The antibody covers a surface of molybdopterin converting factor subunit 1, from Archaea, made of β-strands and neighbouring loops, where charged side chains lie beside a hydrophobic patch. All structures and effects described here come from a predictive model, and real binding may differ.

Target sequence: MRVQVKLFASYREVVGVRQLAWTLRDGETLGALVDAVVDAYPRLRGHRDTMFLAVNRAYAQPDVVLRDGDEVALLPPVSGGFE

Starting antibody Fv: VH: EVQLVQSGAEVKKPGASVKVSCKASGYIIALYSTYWVRQAPGQGLEWIGEIFPGAGLKNFNEKFKSRATLTVDTSTSTAYLELSSLRSEDTAVYYCARGGDDVYWGQGTLVTVSS VL: DIQMTQSPSSLSASVGDRVTITCKASQNILRSLAWFQQKPGKAPKGLIRSASILESGVPSRFSGSGSGTDFTLTISSLQPEDFATYYCQQQYSDEHTFGQGTKVEIK

Folding the sequences together gives this model.
């Protein structure tokens, strides 16, 4: 299956692109995708624990199973997020 | 059942501000992005901006960036668009929408800007 | 800024017709494209996300295809409730640009 990985704010600087096409085996989780991305771009590793994860613009837990065509967003925390 | 209920129609003079509310029910507003779209009479859809409440990330159409403010009040499950320095060309129906696998839309809010 | 150009701007069709609407992006947007339907006086309704994935409850006569810069929405057999205006939207960049719309009218 193929998913799109969107990178926001400082994560774009670390990776050098806004968006990546990523190929996974069917049945892989969001957590497995994040592991693979961090392994390919080790400078993201320090951000892993504070990263917000969204699938199709809804926040999601790492155990969510991804589907073909999903959009995965990696979002850094910014102050003032809740009002 | 997911619903987005917007505030009522507004009539404003040029130079004023408007604040449109979007009350969410049937889901936790903090867990989804909310975005705003407007449509001038007889025209197409124009994207204004998006807010991801958890991360605090906001993205704007550059056209509106200096005049638009997006907020979410999680205690009342309500999203807000505030547009300042209004002009007659800001006359439009303003819609809120929830991101996700399925997109849900508010009913729209007519904002009329005239002297 | 990514520009989205729809073709045609309007069309006339009969119930049962196959309708094809195209959307072209000014740059590669991968599969980051959505389609929306809007009837007069109503809010838009989501049809398709990620170029080809139908939203829940959308009839199977609707389909989407394409990647990169060229995208297509197809209605395999037009129904009376399908007379509406259709919009594509790129969701690749931070600014999610709509196409100008395609009005589908009764012939």
């Amino acid at each position: 299956m193929r998913v799109q990985v969107k990178l926001f704010a400082s994560y774009r600087e670390v990776v050098g692109v806004r968006q990546l096409a990523w190929t996974l085996r069917d049945g892989e989780t969001l957590g497995a995708l994040v592991d693979a991305v961090v392994d390919a771009y080790p400078r993201l590793r320090g951000h892993r624990d504070t990263m917000f994860l969204a699938v199709n613009r809804a926040y999601a837990q790492p155990d969510v199973v991804l589907r073909d065509g999903d959009e995965v967003a990696l979002l850094p925390p910014v102050s003032g997020g809740f009002e | 059942e997911v619903q987005l209920v917007q505030s009522g129609a507004e009539v404003k003079k040029p130079g004023a501000s408007v604040k449109v509310s979007c009350k969410a029910s049937g889901y936790i507003i903090a867990l989804y992005s909310t975005y705003w779209v407007r449509q001038a009479p007889g025209q197409g859809l124009e994207w204004i901006g998006e807010i991801f409440p958890g991360a605090g990330l906001k993205n704007f159409n550059e056209k509106f960036k200096s005049r638009a403010t997006l907020t979410v009040d999680t205690s009342t499950s309500t999203a807000y668009l505030e547009l300042s320095s209004l002009r007659s060309e800001d006359t439009a129906v303003y819609y809120c929408a929830r991101g996700g696998d399925d997109v849900y839309w508010g009913q729209g809010t007519l904002v009329t800007v005239s002297s | 800024d990514i520009q989205m150009t729809q073709s045609p701007s309007s069309l006339s069709a009969s119930v049962g017709d196959r309708v094809t609407i195209t959307c072209k992006a000014s740059q590669n947007i991968l599969r980051s494209l959505a389609w929306f339907q809007q009837k007069p006086g109503k809010a838009p309704k989501g049809l398709i996300r990620s170029a080809s994935i139908l939203e829940s409850g959308v009839p199977s006569r609707f389909s989407g295809s394409g990647s990169g810069t060229d995208f297509t929405l197809t209605i395999s057999s037009l129904q009376p409730e399908d007379f509406a205006t259709y919009y594509c939207q790129q969701q690749y960049s931070d600014e999610h640009t709509f196409g100008q719309g395609t009005k589908v009218e009764i012939k």

Numbering is sequential along each chain. Antibody residues are marked heavy or light, and all others belong to the target. Each step is made on the running best and compared with it.

With light R49Y and light S50K, the design ranks far lower. Light Arg49, in the framework, forms a salt bridge with Asp70 despite lying near Arg67, whereas tyrosine only grazes Arg67. In CDR-L2, lysine still touches Gly69 but loses the serine's hydrogen bond to its backbone. Either loss could matter.

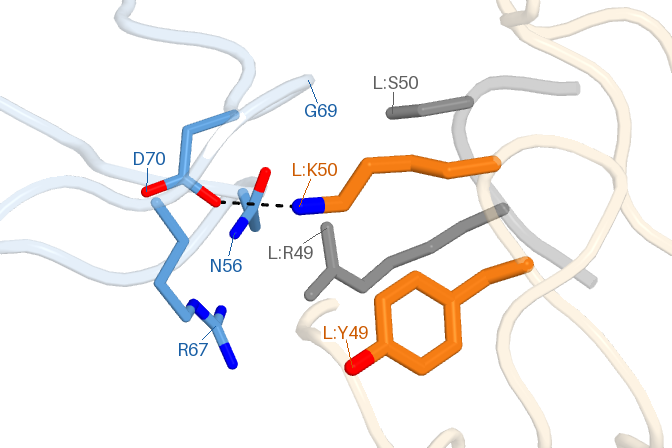
Light R49Y and S50K near Arg67, Gly69 and Asp70, with old side chains gray, new ones orange and target residues blue. The close-ups each come from a single predicted structure, whose polar contacts are dashed; the text goes by what most predictions agree on, which may be fewer bonds.

Heavy G54A and heavy L57F raise predicted affinity, and the pair becomes the running best. In CDR-H2, the new alanine rests against target Phe52, and the phenylalanine reaches Leu75 as well as Phe8. The loop gives up backbone hydrogen bonds to Tyr59 and Val78, so better hydrophobic packing seems to outweigh them.

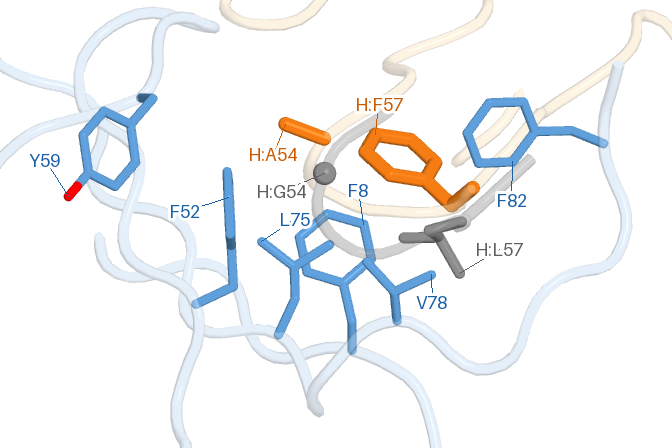
Heavy G54A and L57F among target Phe8, Phe52, Tyr59 and Leu75.

After heavy G99A and light I53V, the modelled interaction gets stronger, and both are carried forward. Heavy Gly99 in CDR-H3 hardly meets Asn56 and Arg57, while alanine sits against Arg57 and may also steady the loop. Light Val53 has less contact with Gly69 than isoleucine does, making the alanine the likelier contributor.

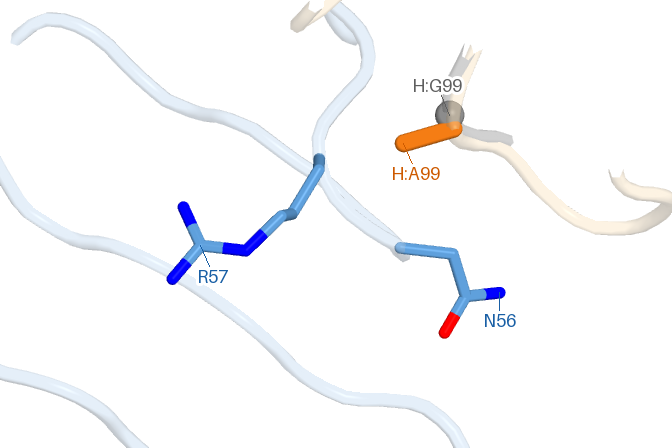
Heavy G99A beside Asn56 and Arg57.

The predicted effect of heavy G100K with light S93Q is strongly negative. Lysine lies against Ala58, but the glycine's backbone hydrogen bond with Asn56 disappears. Light position 93 only brushes Lys6 either way, which points toward the CDR-H3 change.

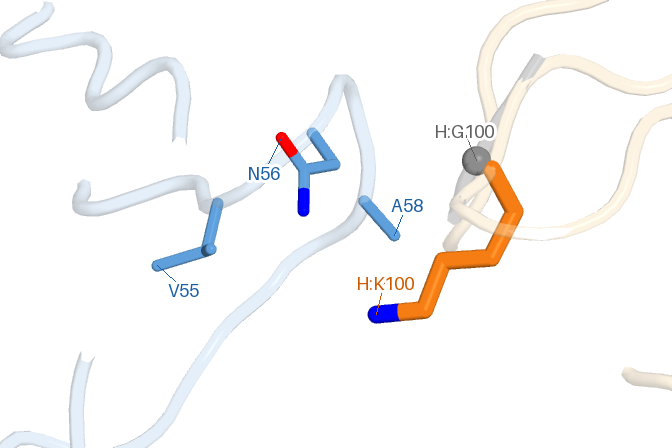
Heavy G100K near Val55, Asn56 and Ala58.

Heavy F52Y together with light D94Q ranks far lower. Heavy Phe52 normally nestles among target Phe52, Ala54, Arg57 and Ala58, and light Asp94 forms salt bridges with Arg12 and Arg18. The variant cannot be placed reliably, so its contacts are unknown. An added hydroxyl in a snug site and a lost charge are both plausible causes.

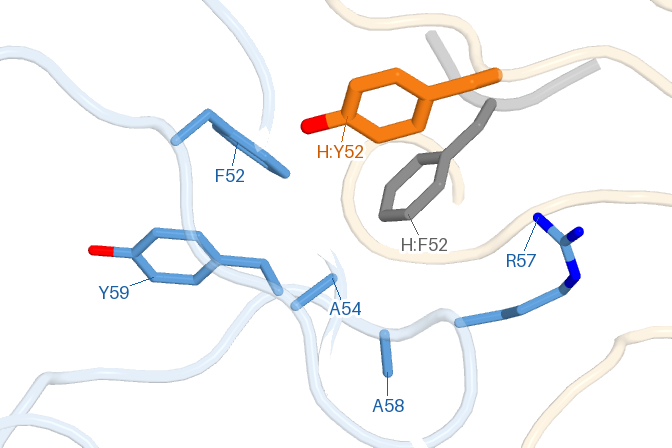
Heavy F52Y near target Phe52, Ala54 and Arg57, with the variant laid onto the earlier pose.

Combining heavy A99D and heavy G100L is predicted to be very damaging. Aspartate gains a salt bridge with Arg57, and leucine touches Arg57 and Tyr59, but the backbone bond to Asn56 goes. The antibody shifts, and heavy Tyr32 moves from Ala58 to Tyr59. The new contacts apparently cannot make up for the disturbed fit.

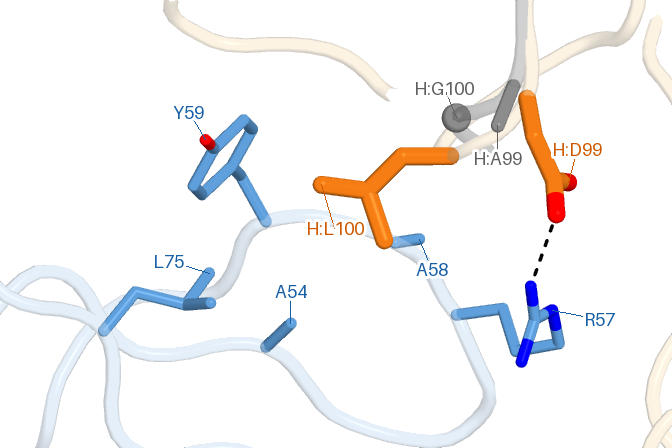
Heavy A99D and G100L near Arg57 and Tyr59, with the old binder laid onto the new pose.

Heavy Y32F and heavy P53A are predicted to be tolerated, leaving the running best as it is. Phenylalanine meets Ala58 just as tyrosine does, while alanine drops the proline's contact with Phe82. Neither the hydroxyl nor that contact appears essential.

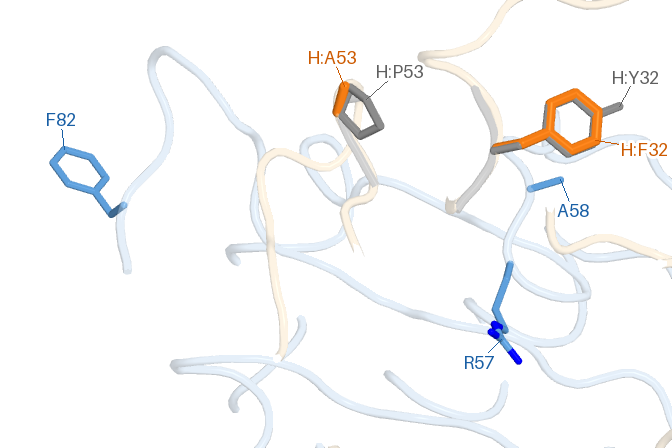
Heavy Y32F and P53A with Arg57, Ala58 and Phe82.

Light L30Q with light H96P ranks higher and becomes the running best. Leucine in CDR-L1 lies against Gln4 and Gln19, whereas glutamine only skims Arg2, Gln4 and Ala21. Light Arg31 gains a hydrogen bond to the Arg2 backbone, and the light Tyr92 backbone bonds to Lys6 and Gln19, though light Ser32 loses its bond to Gln19. Light position 96 has little contact before or after, so the benefit may be indirect.

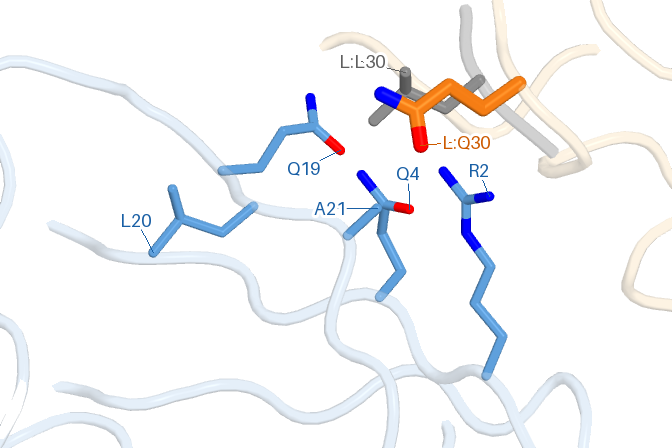
Light L30Q near Arg2, Gln4, Gln19 and Ala21.

Predicted affinity is lower with heavy L31I and light P96L. Isoleucine in CDR-H1 keeps the leucine's backbone bond and packing with Tyr59, and light position 96 still only grazes Arg57. Heavy Phe57 loses touch with Phe8, but the contacts at the replaced positions do not explain the decline.

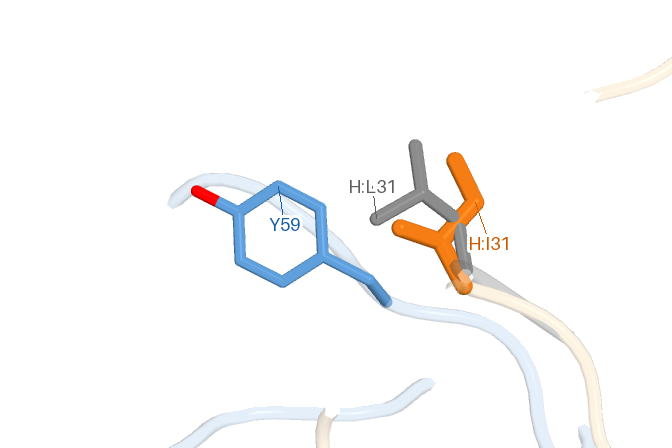
Heavy L31I beside Tyr59.

Heavy F57L and light S50G leave the ranking about level and are not kept. Leucine now reaches both Phe8 and Leu75, so an aromatic ring seems unnecessary there. Glycine gives up the hydrogen bond to Gly69 at no evident cost.

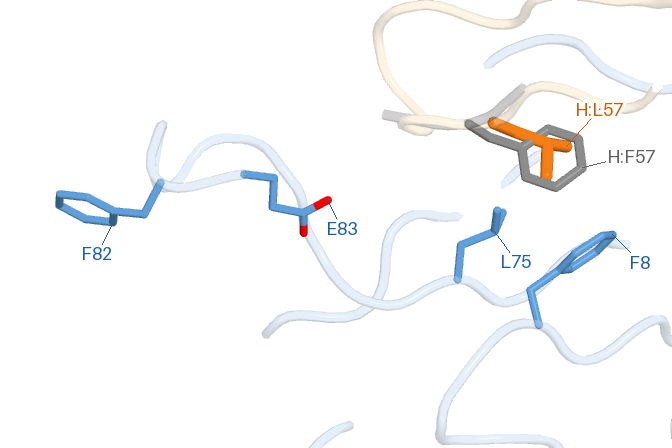
Heavy F57L near Phe8 and Leu75.

The modelled interaction gets weaker with light S32A and light S50I. Alanine loses a faint contact with Gln4, and isoleucine touches Gly69 without bonding to it. The bonds from heavy Gly100 to Asn56 and light Arg31 to Arg2 also vanish. Since glycine is tolerated at light position 50, bulk is a likelier problem there than the missing hydroxyl.

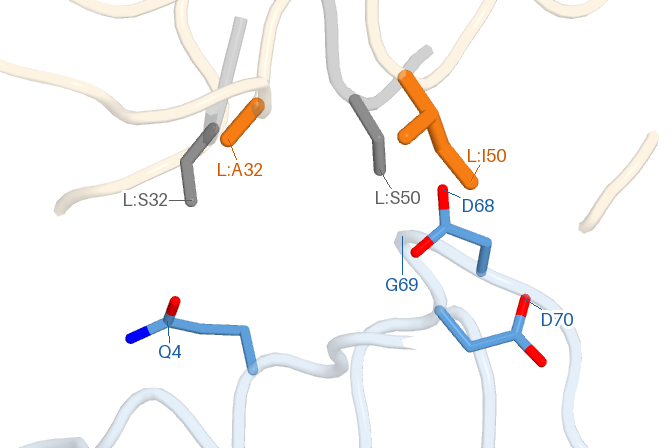
Light S32A and S50I near Gln4, Asp68, Gly69 and Asp70.

Heavy A55Y plus light Q30H has a large negative predicted effect. Tyrosine keeps the alanine's contacts with target Phe52 and Leu75, reaches Tyr59 and bonds to the Leu53 backbone. However, heavy Phe52 and heavy Ala54 both lose target Phe52, suggesting that the ring crowds its neighbours out. Histidine only brushes Gln4, and light Arg31 loses its bond to Arg2.

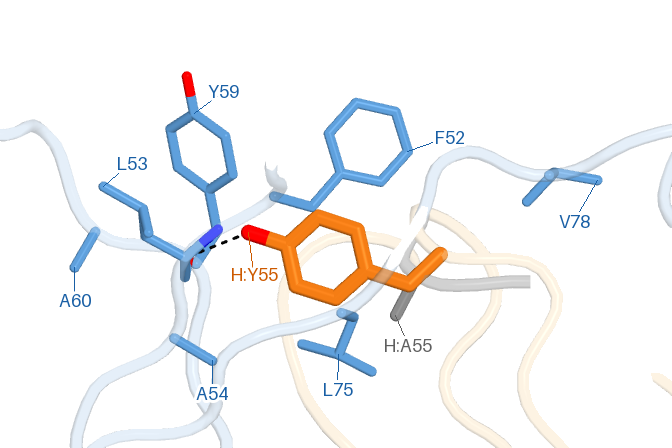
Heavy A55Y among target Phe52, Leu53, Tyr59 and Leu75.

With heavy G56A and heavy F57L, predicted affinity is essentially unchanged, and the running best stands. Alanine turns a faint contact with Val78 into a firmer one, and leucine again covers Phe8 and Leu75. The extra packing brings no clear benefit.

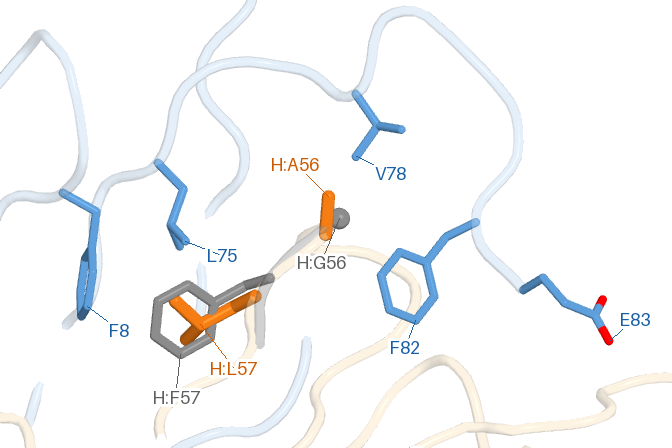
Heavy G56A and F57L near Phe8, Leu75 and Val78.

Heavy L31F and heavy G100N make the modelled interaction much weaker. Phenylalanine preserves the contacts with Tyr59. Asparagine touches Ala58 and bonds to the Asn56 backbone, but through its side chain, replacing the glycine's backbone-to-backbone link. Like lysine and leucine, it may not suit a loop shape that glycine allows.

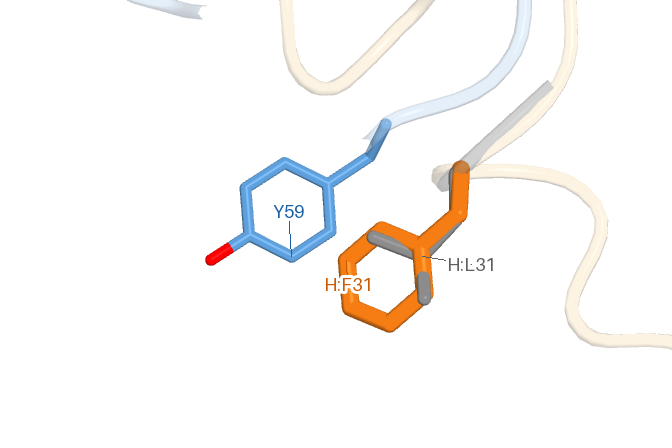
Heavy L31F beside Tyr59.

The predicted effect of heavy S33V with light Q30L is neutral, and neither is kept. Valine retains the backbone bond with Arg57 and adds side-chain contact. Leucine returns to Gln4 and Gln19, while the bonds from light Arg31 to Arg2 and light Tyr92 to Gln19 go. Either glutamine adds little, or valine offsets its loss.

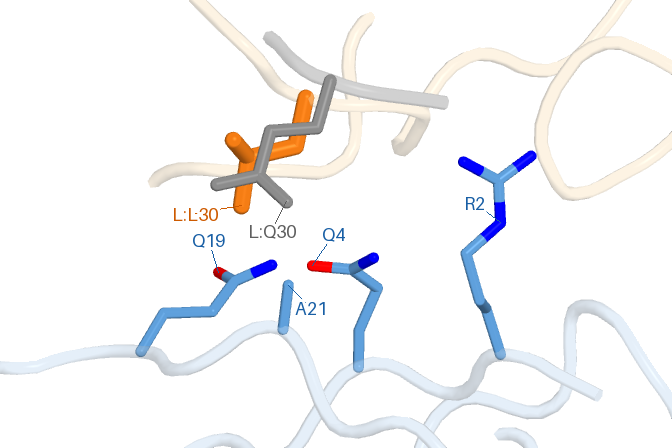
Light Q30L near Arg2, Gln4, Gln19 and Ala21.

Heavy A55V with heavy F57L ranks lower. Both keep their contacts, but heavy Phe52 and heavy Ala54 again lose target Phe52. Because the leucine is tolerated in other pairings, the branched valine is the probable cause.

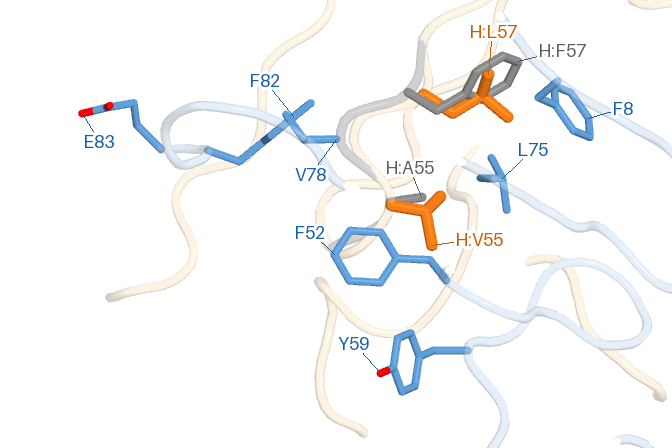
Heavy A55V and F57L near target Phe8, Phe52 and Leu75.

Heavy E50D and heavy D101E are predicted to be damaging. Heavy Asp50 forms a salt bridge with Arg57, which glutamate only grazes in the running best. Heavy Glu101 keeps the salt bridge with Arg67 but loses the aspartate's hydrogen bond to Asn56, and the light-chain bonds to Arg2 and the one from light Tyr92 to Gln19 go too. Side-chain length seems to matter even when charge is conserved.

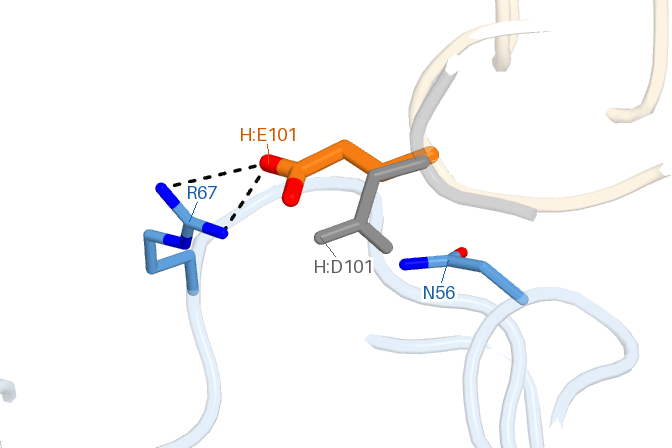
Heavy D101E beside Asn56 and Arg67.

The best design overall carries heavy G54A, L57F and G99A with light L30Q, I53V and H96P. It ranks far higher than the start, and its interface is predicted with confidence.

Final sequence: VH: EVQLVQSGAEVKKPGASVKVSCKASGYIIALYSTYWVRQAPGQGLEWIGEIFPAAGFKNFNEKFKSRATLTVDTSTSTAYLELSSLRSEDTAVYYCARAGDDVYWGQGTLVTVSS VL: DIQMTQSPSSLSASVGDRVTITCKASQNIQRSLAWFQQKPGKAPKGLIRSASVLESGVPSRFSGSGSGTDFTLTISSLQPEDFATYYCQQQYSDEPTFGQGTKVEIK

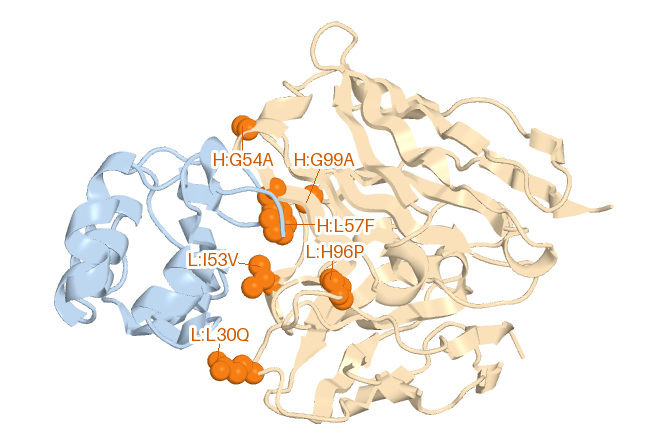
The final complex, with the target pale blue, the antibody pale orange and side chains that differ from the start as orange spheres.

The predictions favor a binder that grips the stretch from Asn56 to Tyr59 through the backbones of heavy Leu31, Ser33 and Gly100, with heavy Ala99 against Arg57. The hydrophobic patch of target Phe8, Phe52, Ala54 and Leu75 is best served by heavy Phe52, small alanines at heavy 54 and 55, and phenylalanine or leucine at heavy 57. Around this core, the favored designs keep complementary charges: heavy Asp101 with Arg67, light Arg31 with Asp68, light Arg49 with Asp70, and light Asp94 with Arg12 and Arg18. They also keep backbone bonds from light Gln91 and Tyr92 to Lys6.

The predictions argue against any side chain at heavy 100, anything larger than alanine at heavy 55, bulk at light 50 and removal of those paired charges. Because replacements come in pairs, each of these preferences remains an inference. On this surface, an added contact seems worthwhile only when it leaves the neighbouring packing and backbone bonds largely in place or improves the overall fit.